# Reviewing a minibinder against thiamine-phosphate synthase

The starting design was a 71-residue helical minibinder, modelled with its second and third helices and their connecting loop against bacterial thiamine-phosphate synthase. All structures and binding outcomes described here were computed, and none was measured.

Target sequence: MEFSNVNWSLYAIIDKSFLGGRPIKQIAEALLEGGVGVIQLRDKTGDIRAFYDDALALKQVAAYHQAPFIVNDRADVAIAADADGVHVGQEDLPVPVVKALLGKDKIIGVSVHDLQEFERMAGHDPTYFGVGTIYKTATKSERNATGTAIIKQVRARTDKPIVAIGGIDVANAAPVIEAGADGVAVISALLCAPDVRTEAEAFIRTIQQTSKKKRPI

Starting binder: MEEDDDEFVRELEERFERASKSGRISRKAFLAFRFLLNIDLSDFSEEEAKAFREQLGRRLEEYLEKLEEEQ

Folding the sequences together gives this model.
Amino acid sequence: MEFSNVNWSLYAIIDKSFLGGRPIKQIAEALLEGGVGVIQLRDKTGDIRAFYDDALALKQVAAYHQAPFIVNDRADVAIAADADGVHVGQEDLPVPVVKALLGKDKIIGVSVHDLQEFERMAGHDPTYFGVGTIYKTATKSERNATGTAIIKQVRARTDKPIVAIGGIDVANAAPVIEAGADGVAVISALLCAPDVRTEAEAFIRTIQQTSKKKRPI
Amino acid sequence: MEEDDDEFVRELEERFERASKSGRISRKAFLAFRFLLNIDLSDFSEEEAKAFREQLGRRLEEYLEKLEEEQ
Repeated sequence: MEFSNVNWSLYAIIDKSFLGGRPIKQIAEALLEGGVGVIQLRDKTGDIRAFYDDALALKQVAAYHQAPFIVNDRADVAIAADADGVHVGQEDLPVPVVKALLGKDKIIGVSVHDLQEFERMAGHDPTYFGVGTIYKTATKSERNATGTAIIKQVRARTDKPIVAIGGIDVANAAPVIEAGADGVAVISALLCAPDVRTEAEAFIRTIQQTSKKKRPI
Repeated sequence: MEEDDDEFVRELEERFERASKSGRISRKAFLAFRFLLNIDLSDFSEEEAKAFREQLGRRLEEYLEKLEEEQ
């Protein structure tokens, strides 16, 4: 496990509700072949049997591609499937609890939506921050979109990886990277694409081109 | 020897509850640990459920031991 070498550029969230009957391993393989550097399993169905089976399968696929496999929320499933880490939101298990359960060698991510949440979570020393919601999205309608300003504010306060999330697609990813995000987390823009591998490649090209412009030498 | 698992879970839950009452962990953290100790694995085979509980239980016990040794 080499977390210092994680490629945060494109972080794919495999949400069970967007699979449409496609085999989850096939989707994960296509995403990773397209350049995705981190995959997360998100399963809100309540079927722990299926969640666990999918986590075992995705761990294998991710390990083959030398990419971290992250479980959303369920630290119990993450431990049982030997996931590389867990991502939690503000309504999930507290970061200190998750860190204690997984241990110091695992990736712990946390969602923050404003500077107050960031400052509170920074004290718990997570591995990375998920920062959003950046653009308007049907997925999380209760929270107003923040735009990229929050990314600049968080970047100024931490060297930890920042993965921006919320309404991001190939057309609007460049300003997110310009604002200081290390990468973007994507759900439907990848999973609902006609060809997930090709869409992942398009994201990667955009992010790489933007990153080269930010580093003029 | 199935009763060993139930006794183990009860012991861990009681130890976490004591940690909560003494202020070493929050009430919210105790409730989260209690939930984790009591996950419904009825859809799993006996062998799978044992493996699941062993992985999780070891982590919870290790954390609790460190917590109880802490000052």

The binder's loop lay over target I48, R49 and Y52, and its second helix reached target L93, P94 and V97. Its third helix ran past target I79 and A80 toward A100 and L101. All three segments met around target D76.

## F52Y

Binder F52, in the third helix, rested against target D76 and A80. Swapping it for tyrosine gave a variant that scored far above the starting design and became the parent sequence. The ring kept both contacts and gained a hydrogen bond to D76. The added hydroxyl probably helped by giving a polar partner to a carboxylate surrounded by hydrophobic binder residues.

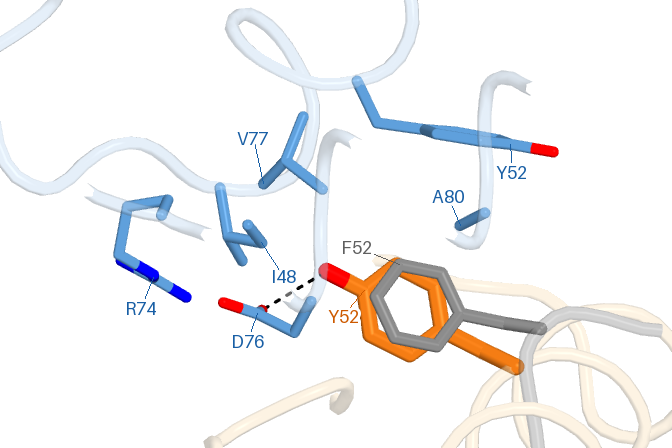
F52Y near target D76, V77 and A80, with the old side chain gray, the new one orange and target residues blue. Only one of the repeated predictions is pictured each time, with dashes for its possible hydrogen bonds; the text goes by what most predictions agree on, which may be fewer bonds.

## F35Y and D40N

Binder F35, in the second helix, leaned on target R74, while D40 in the loop only grazed target I48. With both swapped, the variant scored far below the parent sequence. Y35 hardly reached R74, and N40 remained marginal. Weaker packing on the arginine may have mattered, but the swaps were not tested separately.

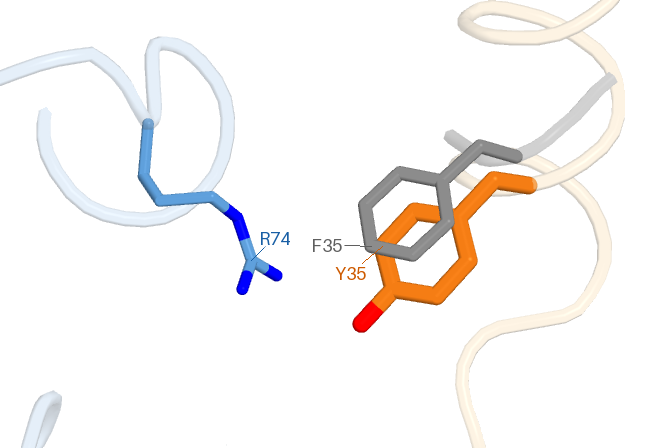
F35Y beside target R74.

## F44G and L56T

Binder F44, in the loop, covered target I48, R49 and Y52, and L56 in the third helix met target D76. This pair of swaps scored far below the parent sequence, and no reliable pose emerged. Both reduced hydrophobic bulk, which plausibly left too little surface to seat the binder.

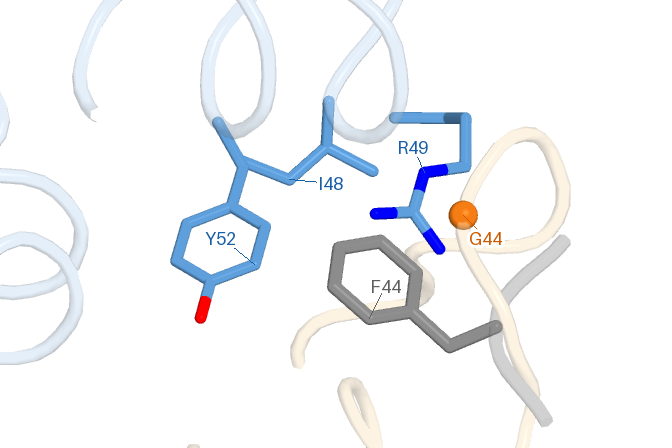
F44G near target I48, R49 and Y52, with the variant laid onto the earlier pose.

## F33M, L36R and Q55L

In the binder's second helix, F33 touched target V97 and L36 touched target D76. In the third, Q55 brushed target I79 and A80. The triple variant scored far below the parent sequence and could not be placed with confidence. Arginine might seem a natural partner for D76, but crowding a long, charged side chain into the interface was one possible cause.

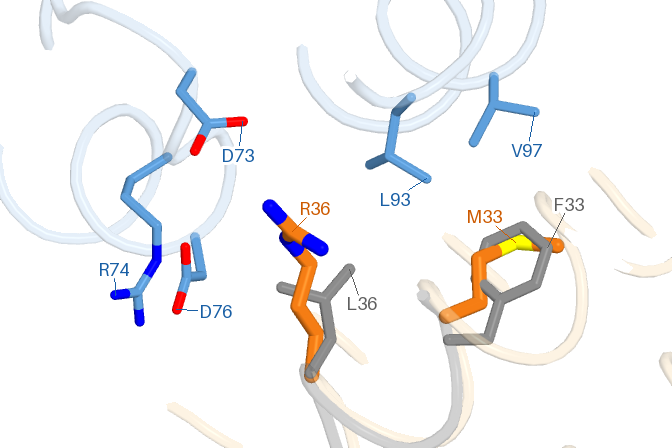
L36R and F33M near target R74, D76, L93 and V97.

## F44R

This swap put arginine in place of the binder ring covering target I48, R49 and Y52. The variant scored far below the parent sequence, with its binding position left uncertain. One change was enough here, probably because it removed aromatic packing and brought a positive charge toward target R49.

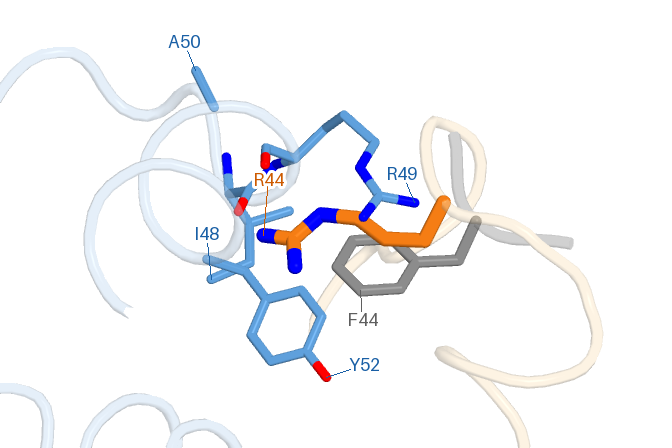
F44R near target I48, R49 and Y52, with the variant laid onto the earlier pose.

## F33L and Q55K

Binder F33 sat against target V97, and Q55 lightly touched target I79 and A80. Leucine and lysine together scored above the parent sequence and were carried forward. L33 kept the V97 contact, while K55 packed against I79. Binder Y52 gained contact with target Y52 and a hydrogen bond to the target's V77 backbone, and binder Y63 reached target L101. A salt bridge between binder K28 and target E91 disappeared. The third helix seemed to settle more closely, though neither swap could be credited alone.

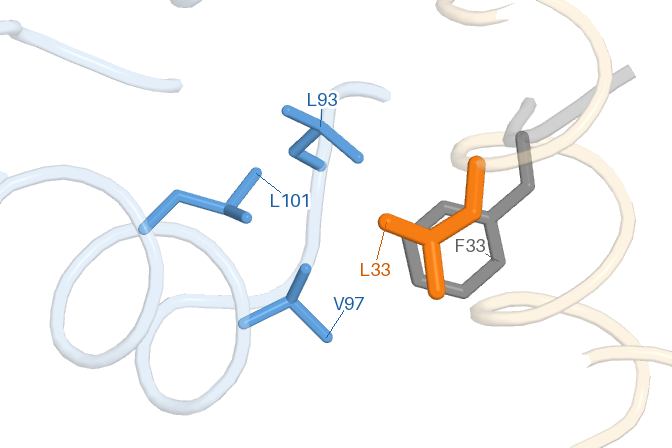
F33L near target L93, V97 and L101.

## A32G, D43S and E46P

Binder A32, in the second helix, touched target L93. Loop residue D43 lay against target R49 but also near the like-charged target D47, and E46, early in the third helix, had no lasting contact. Scoring above the parent sequence, this variant took its place.

G32 only skimmed L93, S43 brushed target I48 and R49, and P46 stayed clear. Binder K28, A29 and L36 gained packing on target E91, P94 and L93, respectively. Relief of charge repulsion and a closer approach of the second helix were both plausible, but their shares were unresolved.

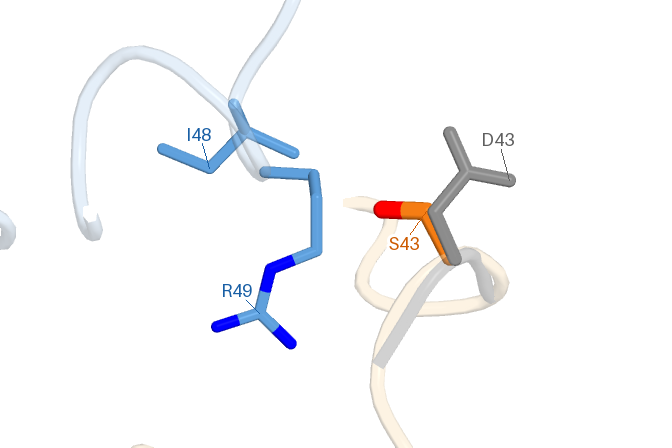
D43S beside target I48 and R49.

## Y52F and Y63F

Binder Y52 packed against target Y52, D76 and A80 and hydrogen-bonded to target D76 and the V77 backbone. Binder Y63, further along the third helix, covered target V97, A100 and L101. Without the two hydroxyls, the variant scored below the parent sequence. Both rings kept their packing, but the hydrogen bonds from position 52 vanished, the likeliest cost given the earlier F52Y result.

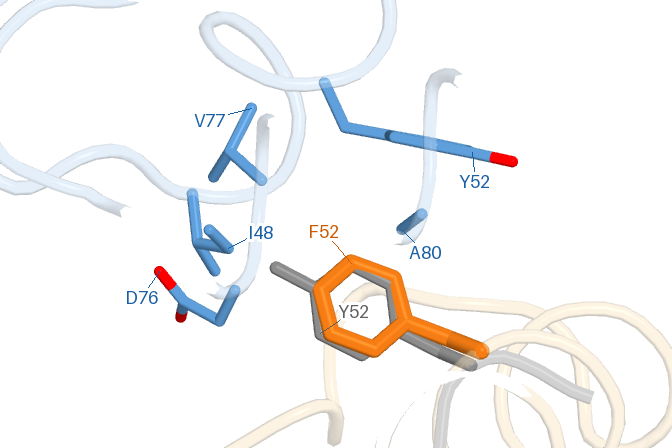
Y52F near target Y52, D76, V77 and A80.

## D40F

Binder D40 made only glancing contact with target I48. Phenylalanine there scored far below the parent sequence. The new ring touched target I48, D76, V77 and A80, and binder K55 gained a salt bridge to target D82. However, binder I39 left D76, F44 left I48, and binder Y52 lost its hydrogen bond to D76. The ring apparently displaced more useful interactions than it added.

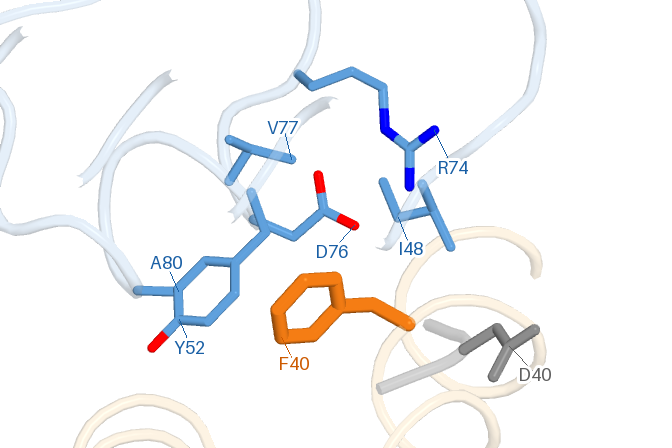
D40F near target I48, D76, V77 and A80, with the old binder laid onto the new pose.

## Y52F, Y63F and E70Q

These swaps changed binder Y52, bonded to target D76 and V77; Y63, lying over target V97, A100 and L101; and E70, which had no stable contact near the binder's end. The result scored below the parent sequence. F52 added contact with target I48 but made neither hydrogen bond, and binder L36 left target L93. F63 kept its contacts and Q70 made no steady ones, again suggesting the hydroxyl at position 52.

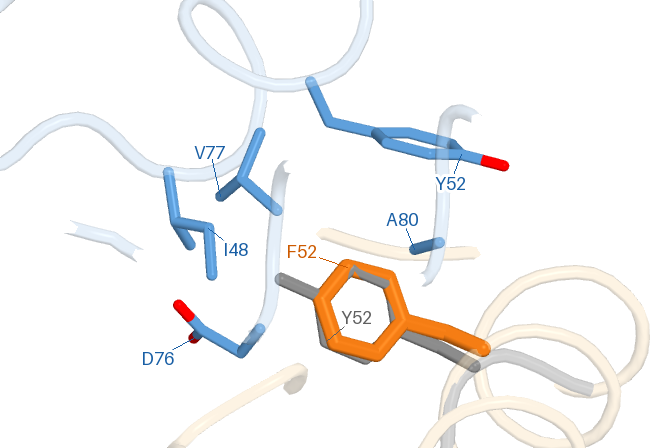
Y52F near target I48, Y52, D76 and V77.

## A29G

Binder A29, in the second helix, rested on target P94. The glycine variant scored about level with the parent sequence, which was retained. G29 only grazed target L93, P94 and V97. Binder K28 moved from target E91 to P94, L33 gained target L101, and L36 lost L93, so the gains and losses may have cancelled.

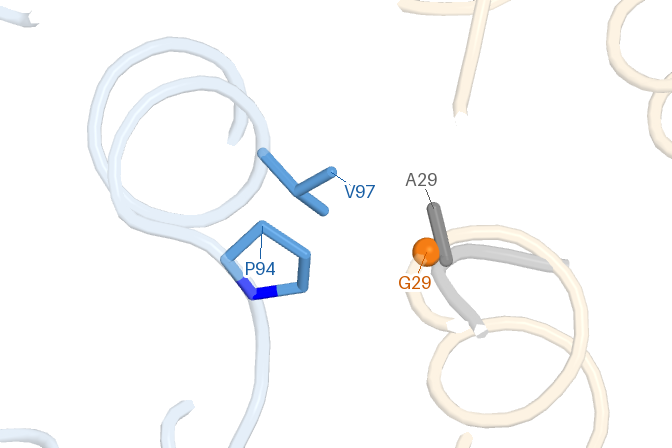
A29G beside target P94 and V97.

## F44L and Y52F

Binder F44 spanned target I48, R49 and Y52, while binder Y52 bonded to target D76 and V77. Swapping both produced a variant that scored far below the parent sequence. L44 no longer reached I48, F52 lacked the hydrogen bonds, and binder F35 and L36 lost target R74 and L93, respectively. The drop exceeded those of the earlier Y52F variants, suggesting that leucine was an incomplete substitute for the ring.

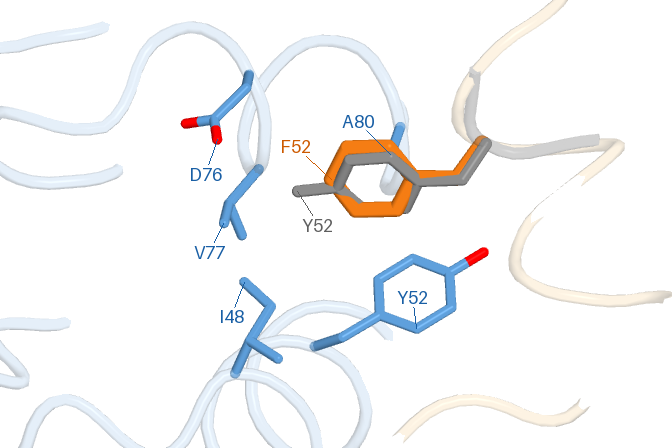
Y52F near target I48, Y52, D76 and A80.

## L36M and Y52F

Binder L36 lay against target D76 and L93, and binder Y52 also engaged D76, along with target Y52, V77 and A80. This variant scored roughly even with the parent sequence and was not adopted. M36 touched target A75, D76 and L101, while F52 kept only target Y52 and A80. Binder I39 shifted from D76 to target I48, and K55 gained A80. Repacking around the flexible methionine may have offset the missing hydroxyl, although L36M was never tested alone.

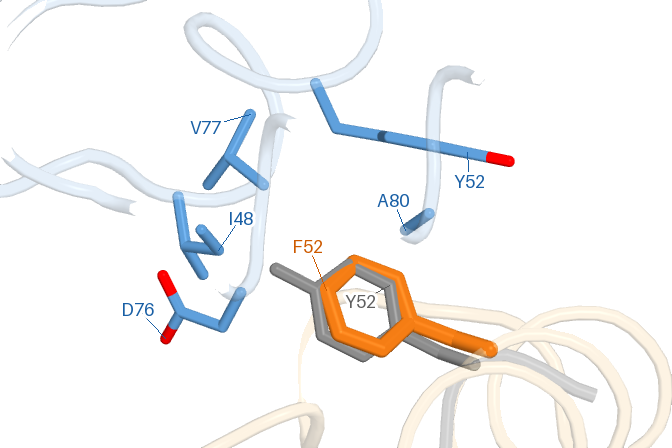
Y52F near target Y52, D76 and A80.

## A29F and Y63F

Binder A29 touched target P94, and Y63 spanned target V97, A100 and L101. The variant with two new phenylalanines scored far below the parent sequence. F29 met target P96 and V97 instead of P94, F63 kept only A100, and binder K28 lost target E91. Since F63 had kept its packing in earlier variants, bulk at position 29 was the likelier disruption.

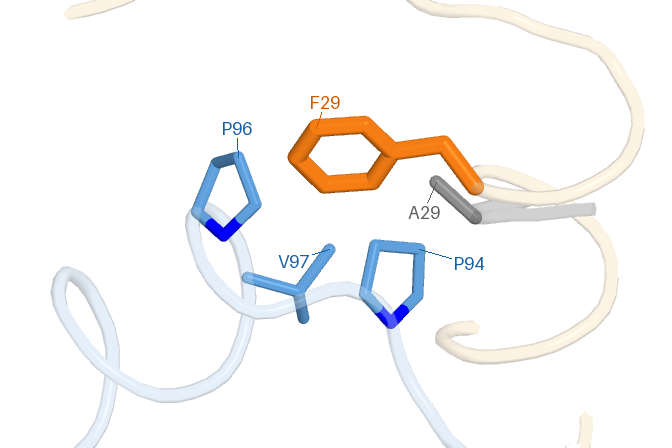
A29F near target P94, P96 and V97.

## F35L and E48R

Binder F35 packed against target R74, and E48 in the third helix formed a salt bridge with target R49. Together these swaps scored far below the parent sequence, and the pose moved. L35 only brushed target L101, and R48 found no lasting partner. Binder L36 lost target L93, and K55 lost its packing and backbone hydrogen bond at target I79. Either the charge reversal or the missing ring could have driven the shift.

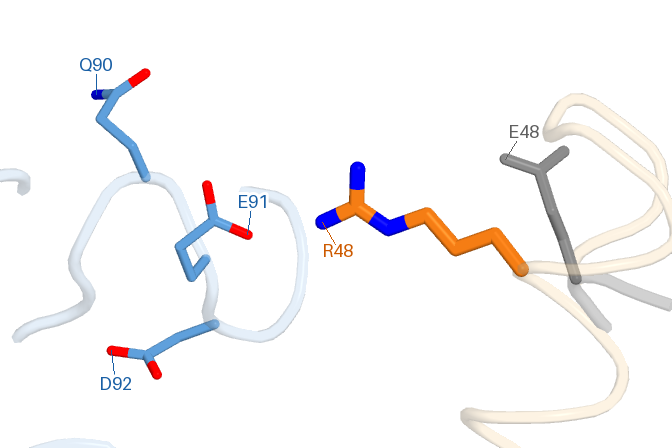
E48R with target Q90, E91 and D92, with the old binder laid onto the new pose.

## What the predictions favored

The best design carried A32G, F33L, D43S, E46P, F52Y and Q55K. It scored far above the start, with a confidently predicted interface.

Final binder: MEEDDDEFVRELEERFERASKSGRISRKAFLGLRFLLNIDLSSFSPEEAKAYREKLGRRLEEYLEKLEEEQ

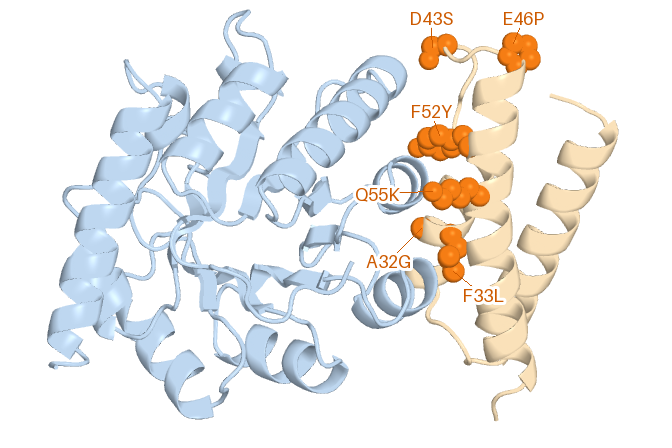
The final complex, with the target pale blue, the binder pale orange and side chains changed from the start as orange spheres.

The predictions most clearly favored two aromatic binder residues: phenylalanine at 44 over target I48, R49 and Y52, and tyrosine at 52, bonding to target D76 and the V77 backbone. The tyrosine's hydroxyl appeared dispensable only alongside L36M.

Around them, binder L36, I39 and L56 supplied aliphatic packing at target D76, while L33, L60 and Y63 covered the hydrophobic patch of target V97, A100 and L101. The long side chains of binder K55 and R59 packed on target I79 and bonded to the target backbone. Evidence from combined swaps also favored keeping binder F35 against target R74, an acid at binder 48 facing target R49, and a small neutral residue at binder 43.

The changes to avoid were shrinking or charging binder position 44, placing a large ring at 40 and, less certainly, adding bulk at 29 or arginine at 36. Extra contacts did not improve predicted binding when they displaced the existing ones around target D76.